The target was ribonuclease VapC.

Target sequence: MVYVEGLRGLCLDTDILVDYLRGPSEVVMSLFRLALDKDVMLSTTVINAFEVWLGVFLAPEPDRISKPTEEFLNSLVILDLDYEAAKEAGRLMATLRRKGTVIDVRDLLAGCIAKRYGLPMVTRNLRHYLRIDGLRVLPPEVALESLEKL

Starting nanobody, numbered sequentially along the chain: QVQLVETGGGLVQAGGSLRLSCAASGSPLSIYAMGWFRQAPGKEREFVATIGRRGGWTYYADSVKGRFTISRDNGKNMVYLQMHSLKPEDTAIYYCAANAKYFNLRPENADYWGQGTQVTVSS

Here is the predicted structure of the unmutated complex.
């Protein structure tokens, strides 16, 4: 297997983060382990971090799960919403609204952040992101297969 | 346990360049993600750059993108920060840091620190 030089990273959607936190599926556990072994950047967006923390604070025992959640998120690169990503998200939202298309603003913002950094979004909710041109969207099984080839 | 020692700091004119080095002993650097942080007088220590264990990825603070380059040579147990187009605002003590666990490197979660090297950029 021949490795070609370049930036290598993945952006994890909220559903993947939640999968990990609640007892990871085999695919998600393997994805994290192999990304570490292959020196691939694991990241998420501040929008996804917001969603995870919202879930924590709505849970019956938020104090019990806050520390493990913070430790997990601190293990990832957390991508900010910069001015250029916000501008692109505004442009795309306007285009979609003119077509009568409904898109969740959180998905749009998270997707535009991942696109800004040139990272594929890893998610089981592929159709949430299909309307964002130039964003690669991968189910976790496909992301794992890609890491295995490195 | 790893010990980190930074070198290469000094006084430089605005627009100039410096290369910082971080030498590691006691443990192979290949098991750590590495980073550079800096602290100006009276300010909090701030993130500058981080690099994956084998150099497979890098991540930079917005304030240094395009001007600074982090690199590593695991065979020599060294990490570098090449700085170009230096500004007076870059004046700080620069610290090398190591983290064995994860990618999100912050002052509060780095496992090991160097003692720092002073960079002073005159206008």
């Amino acid at each position: 297997m021949v490795y070609v030089e370049g930036l290598r990273g993945l952006c994890l959607d909220t559903d993947i983060l939640v999968d990990y936190l609640r007892g990871p599926s085999e695919v998600v556990m393997s994805l994290f382990r192999l990304a570490l072994d292959k020196d691939v950047m694991l990241s998420t967006t501040v929008i996804n971090a917001f969603e995870v923390w919202l879930g924590v604070f709505l849970a019956p025992e938020p104090d019990r799960i806050s520390k493990p959640t913070e430790e997990f998120l601190n293990s990832l690169v957390i991508l900010d919403l910069d001015y250029e990503a916000a501008k692109e998200a505004g442009r795309l939202m306007a285009t979609l609204r003119r077509k009568g298309t409904v898109i969740d603003v959180r998905d749009l913002l998270a997707g535009c952040i991942a696109k800004r950094y040139g990272l594929p979004m890893v998610t089981r909710n592929l159709r949430h992101y299909l309307r964002i041109d130039g964003l690669r969207v991968l189910p976790p099984e496909v992301a794992l297969e890609s890491l295995e080839k490195l | 346990q790893v010990q980190l020692v930074e070198t290469g700091g000094g006084l430089v004119q605005a627009g100039g360049s410096l290369r910082l080095s971080c030498a590691a002993s006691g443990s192979p650097l290949s098991i750590y993600a590495m980073g550079w942080f800096r602290q100006a007088p009276g300010k909090e220590r701030e993130f500058v750059a981080t690099i994956g264990r084998r150099g497979g990825w890098t991540y930079y603070a917005d304030s240094v993108k395009g001007r600074f380059t982090i690199s590593r040579d695991n065979g020599k147990n060294m990490v570098y920060l090449q700085m170009h187009s230096l500004k007076p605002e870059d004046t700080a003590i620069y610290y090398c840091a190591a983290n064995a666990k994860y990618f999100n490197l912050r002052p509060e979660n780095a496992d090991y620190w160097g003692q720092g090297t002073q960079v002073t950029v005159s206008s």

All structures and effects described here were predicted by computation, not measured, and real binding may differ.

## Step 1: Arginine 53 to glycine

On a first reading of the prediction, swapping the binder's arginine 53 to glycine seemed to hurt binding badly. In CDR2, Arg53 had rested against the target's Leu36 and hydrogen-bonded to its backbone, while its own backbone bonded to target Asp39. With glycine, the nanobody could not be placed reliably, perhaps because the loop had both lost an anchor and become more flexible. The starting design remained the running best.

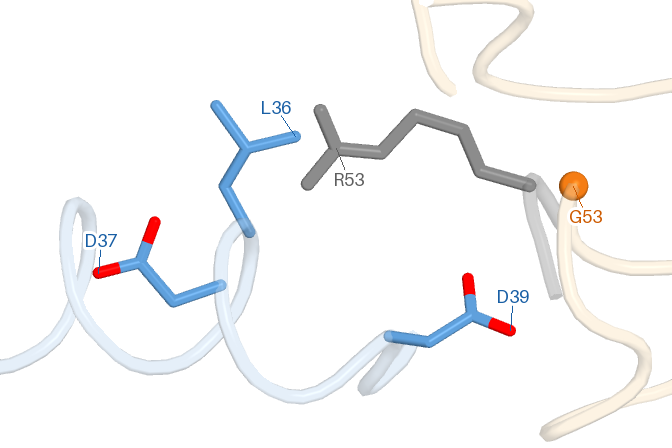
Arginine 53 to glycine, with the old side chain in gray, the new residue in orange and the target's Leu36, Asp37 and Asp39 in blue. Dashes in these pictures mark polar contacts in a single prediction; the text follows the consensus of the predictions, so the two can differ.

## Step 2: Asparagine 104 to glutamine

Swapping asparagine 104 to glycine in CDR3 likely made the binder tighter than the running best, according to the prediction. Both residues lay against the target's Leu76 and Val77, but a hydrogen bond to the Leu76 backbone gave way to one between the backbones of Gln104 and target Ser75. Nearby, binder Arg106 moved its hydrogen bond from target Asn74 to the Leu76 backbone, and binder Glu108 bonded to Asn74.

The extra methylene may have let the loop settle more comfortably, although binder Asp62 now approached the like-charged target Asp80. The swap was kept.

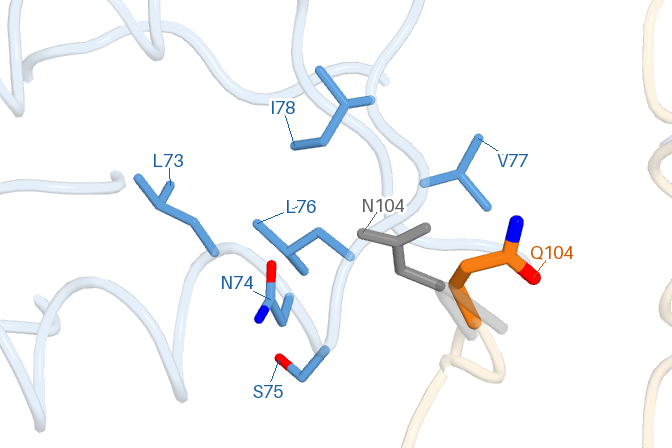
Asparagine 104 to glutamine, beside target residues Leu73 through Ile78.

## Step 3: Glycine 52 to phenylalanine, threonine 58 to lysine

The expectation from modelling was that swapping the binder's glycine 52 to phenylalanine and threonine 58 to lysine greatly weakened binding. Gly52 had only grazed the target's Asp39, and Thr58 had made no lasting contact, yet the variant had no dependable bound arrangement. Added bulk may have distorted CDR2, but the effects of the two swaps could not be separated. Both were dropped.

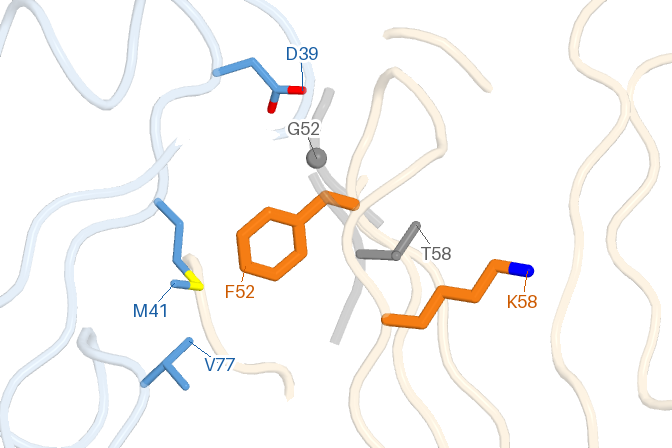
Glycine 52 to phenylalanine and threonine 58 to lysine, with target Asp39, Met41 and Val77.

## Step 4: Glutamine 104 to serine, asparagine 109 to arginine

As a result of swapping the binder's glutamine 104 to serine and asparagine 109 to arginine, much predicted affinity was lost. Serine preserved the backbone bond to target Ser75 but no longer lay against Leu76 and Val77. Arg109 leaned on target Glu71, giving up the hydrogen bond Asn109 had made to the target's Asn74 backbone. Binder Phe103 also exchanged contact with target Ala35 for Phe32. Either swap could have been responsible, and neither was retained.

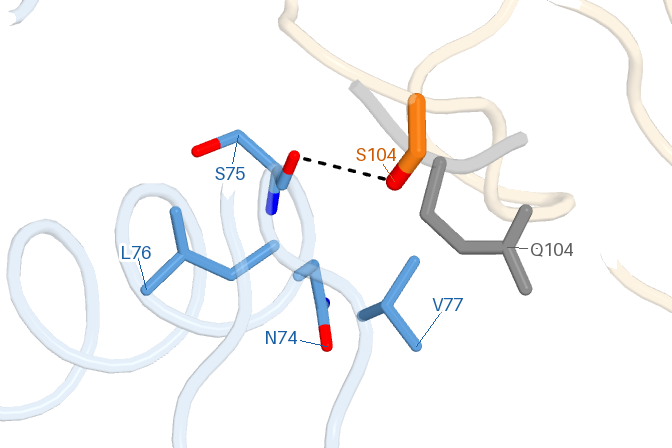
Glutamine 104 to serine, beside target Asn74, Ser75, Leu76 and Val77.

## Step 5: Tryptophan 57 to valine

At a glance, swapping the binder's tryptophan 57 to valine seemed to damage predicted binding severely. The tryptophan had hydrogen-bonded to target Asp39 and covered Asp39, Val40 and Met41. Valine offered neither a broad ring nor a side-chain donor, which plausibly explained why no convincing complex emerged. Trp57 stayed.

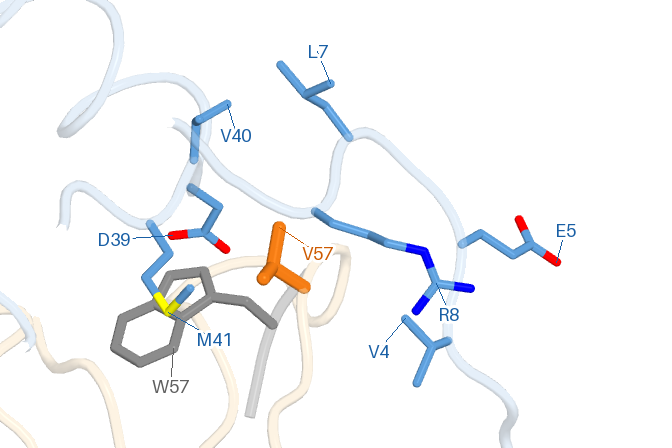
Tryptophan 57 to valine, with target residues including Asp39, Val40 and Met41.

## Step 6: Threonine 58 to phenylalanine

Swapping threonine 58 to phenylalanine was predicted to make the binder far looser than the running best. Threonine had no consistent partner on the target, and phenylalanine merely brushed the target's Leu7. These contacts did not explain so large a loss. The swap was discarded.

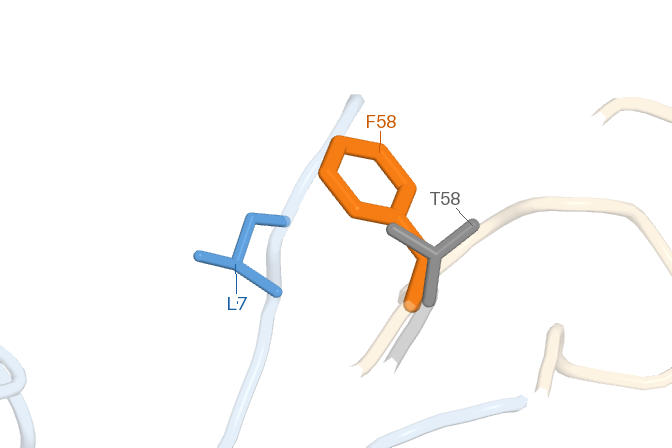
Threonine 58 to phenylalanine, near target Leu7.

## Step 7: Glutamine 104 to methionine

The computed estimate was that swapping the binder's glutamine 104 to methionine weakened binding. Methionine reproduced both the backbone bond to target Ser75 and the packing against Leu76 and Val77, so the contacts gave no clear cause. Since the side chains were similar in reach, glutamine's polar amide may have suited this site better than a thioether. Gln104 was retained.

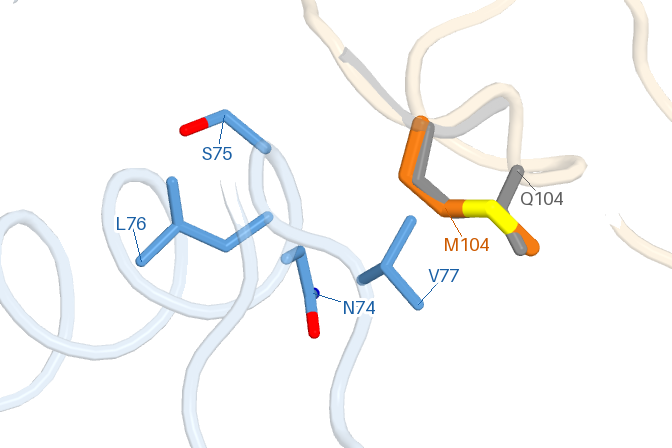
Glutamine 104 to methionine, beside target Ser75, Leu76 and Val77.

## Step 8: Arginine 106 to methionine

With the swap of the binder's arginine 106 to methionine, modelled affinity fell sharply. Methionine still rested on target Asn74, but the hydrogen bond to the target's Leu76 backbone disappeared. A guanidinium group can donate to a backbone carbonyl and a thioether cannot, which suggested that packing alone was insufficient here. The running best kept Arg106.

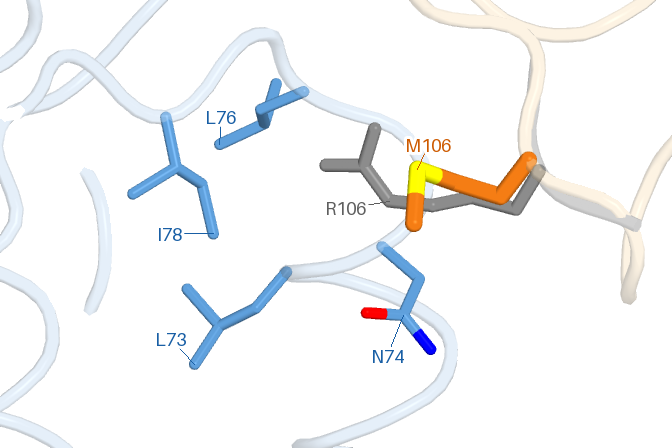
Arginine 106 to methionine, with target Leu73, Asn74, Leu76 and Ile78.

## Step 9: Glycine 56 to arginine

A quick look at the prediction suggested that swapping the binder's glycine 56 to arginine helped binding. Glycine had offered only a backbone hydrogen bond to target Asp39. Arginine preserved it, lay along the target's Arg8 and Asp39, and hydrogen-bonded to the backbones of Leu7, Lys38 and Asp39. This wider footprint apparently outweighed any repulsion from the positive Arg8. The variant became the running best.

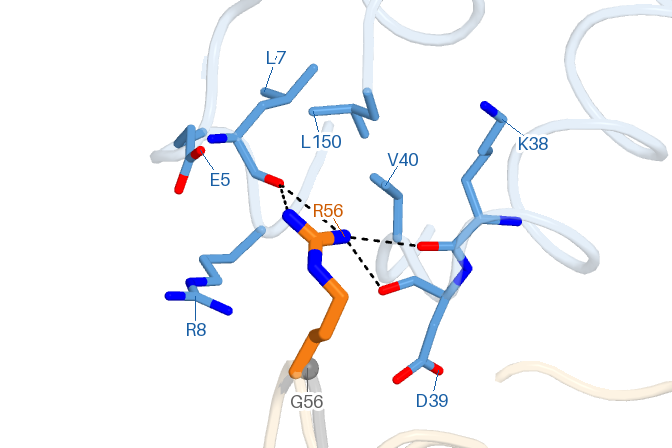
Glycine 56 to arginine, with target residues including Leu7, Arg8, Lys38 and Asp39.

## Step 10: Glutamine 104 to leucine

Relative to the running best, swapping glutamine 104 to leucine likely gave a much looser binder in the model. Glutamine's backbone bond to target Ser75 and its contact with Val77 both vanished, and leucine found no stable replacement. The neighbouring binder residues shifted: Phe103 left target Ala35 and Leu36 for Ser75, Tyr102 moved from Ser75 to Leu36, and Leu105 met Val77. The branched, nonpolar side chain seemed to have pushed CDR3 out of register, and it was not adopted.

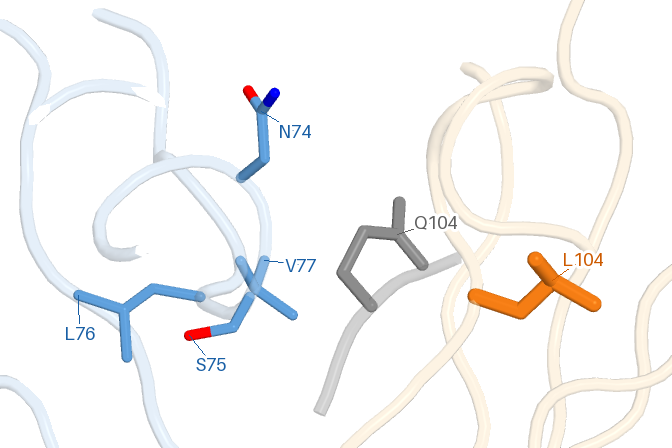
Glutamine 104 to leucine, beside target residues Asn74 through Val77.

## Step 11: Glycine 55 to arginine

The forecast was that swapping the binder's glycine 55 to arginine weakened binding considerably. Arginine kept the backbone bond to target Asp39 but added no contact, while binder Arg54 lost its bond to the target's Asp37 backbone. Glycine allows backbone angles that strain other residues, and this turn may have depended on them. Gly55 stayed.

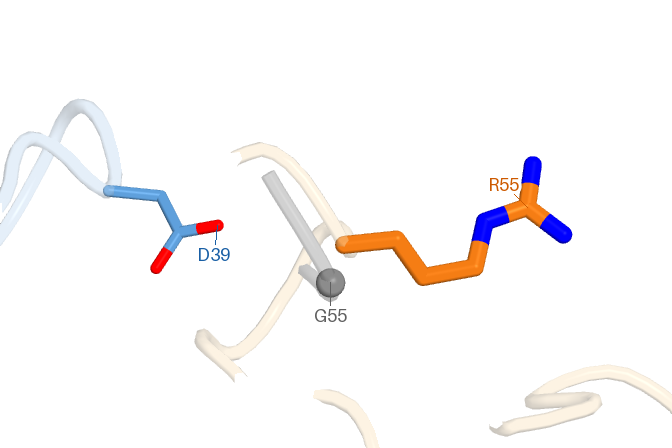
Glycine 55 to arginine, near target Asp39.

## Step 12: Phenylalanine 103 to leucine

As a result of swapping the binder's phenylalanine 103 to leucine, computed affinity dropped steeply. Phenylalanine had sat among the target's Ala35, Leu36, Met41 and Leu42, with its backbone bonded to that of Ser75. Leucine held on to Leu42 alone.

Further along the binder, Arg106 lost its bonds to the backbones of target Asn74 and Leu76, and Glu108 released Asn74, although Arg106 formed a different bond to Asn74 and Asn109 settled against it. The aromatic ring probably filled the hydrophobic patch and steadied the loop as well. Phe103 was retained.

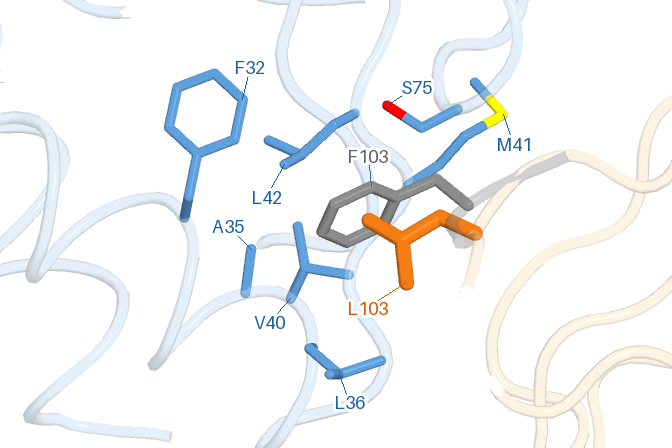
Phenylalanine 103 to leucine, with target residues including Ala35, Leu36, Met41, Leu42 and Ser75.

## Step 13: Alanine 33 to leucine, tyrosine 102 to serine

On first inspection, swapping the binder's alanine 33 to leucine and tyrosine 102 to serine seemed to improve predicted binding. Position 33, in CDR1, made no persistent target contact before or after, and Ser102 lay against target Ser75 as tyrosine had. Binder Phe103 lost touch with target Met41, and binder Glu108 lost its bond to target Asn74. The contacts therefore did not account for the gain, and neither swap could be credited alone. Both were carried forward.

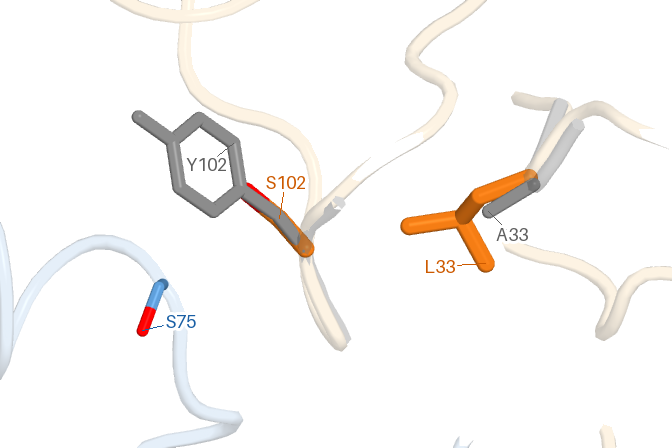
Tyrosine 102 to serine and alanine 33 to leucine, with target Ser75.

## Step 14: Glycine 52 to glutamate

Swapping glycine 52 to glutamate was expected to leave the binder much looser than the running best. Where glycine had scarcely reached target Asp39, glutamate pressed a negative charge against it. The binder's Arg53 and Arg54 formed salt bridges with Asp39 but lost their backbone bonds to it, and Arg53 traded its packing against target Leu36 for a bond to that residue's backbone. Crowding, compounded by repulsion, probably disturbed the loop's fit, a reading compatible with the earlier variant carrying phenylalanine here. The swap was dropped.

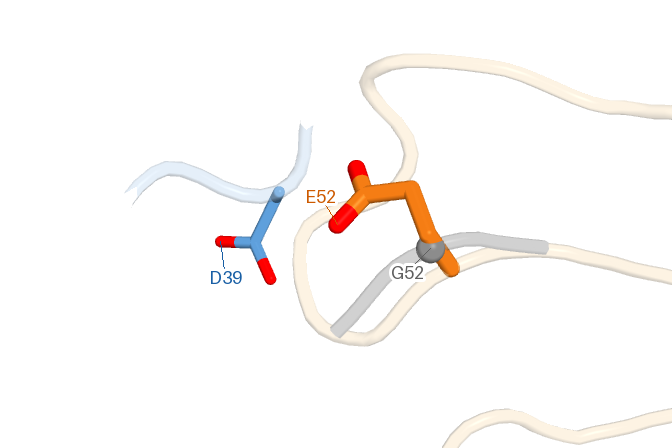
Glycine 52 to glutamate, beside target Asp39.

## Step 15: Arginine 56 to tyrosine

The best guess from modelling was that swapping the binder's arginine 56 to tyrosine left binding about unchanged. Tyrosine lay against target Arg8 and Asp39 and kept the backbone bond to Asp39, but lacked arginine's other hydrogen bonds. Covering this surface thus appeared to matter more than those bonds or a positive charge. The running best kept Arg56.

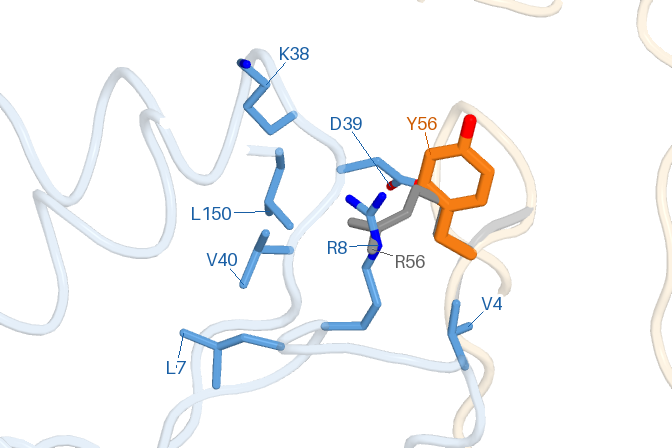
Arginine 56 to tyrosine, with target residues including Leu7, Arg8, Lys38 and Asp39.

## The final design and the target's preferences

The best design overall came from step 13 and was predicted to bind far better than the start. It combined alanine 33 to leucine, glycine 56 to arginine, tyrosine 102 to serine and asparagine 104 to glutamine.

Final sequence: QVQLVETGGGLVQAGGSLRLSCAASGSPLSIYLMGWFRQAPGKEREFVATIGRRGRWTYYADSVKGRFTISRDNGKNMVYLQMHSLKPEDTAIYYCAANAKSFQLRPENADYWGQGTQVTVSS

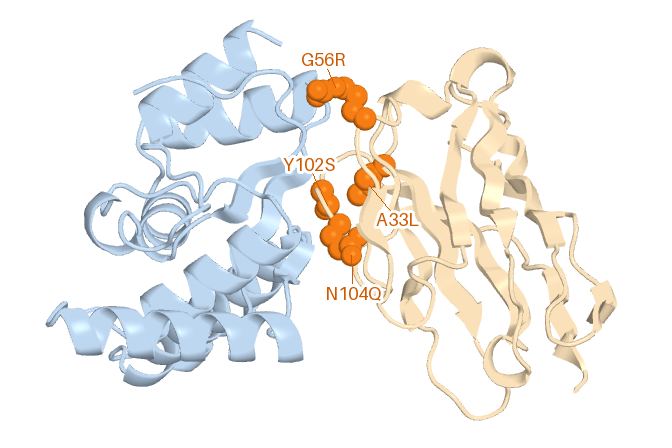
The whole final complex, with the target in pale blue, the binder in pale orange and the side chains that differ from the start as orange spheres.

The predictions favored a binder whose CDR2 wrapped the target's Asp39 in backbone hydrogen bonds from positions 53 through 56. This loop did best with arginine at 53, tryptophan at 57 and a large side chain, either arginine or tyrosine, at 56. In CDR3, they favored phenylalanine at 103 for the target's hydrophobic Ala35, Leu36 and Leu42, glutamine at 104 along target Ser75 to Val77, and arginine at 106 to bond to the target backbone at Asn74 and Leu76. Binder Leu33 and Ser102 were supported only as a pair.

The swaps to avoid, by the same predictions, were those that shrank the binder's anchors at 53, 57 or 103, put nonpolar side chains at 104 or 106, or replaced Gly52, Gly55 or Thr58 with something bulky. At positions 52 and 58, having little contact with the target did not mean that a residue was free to change.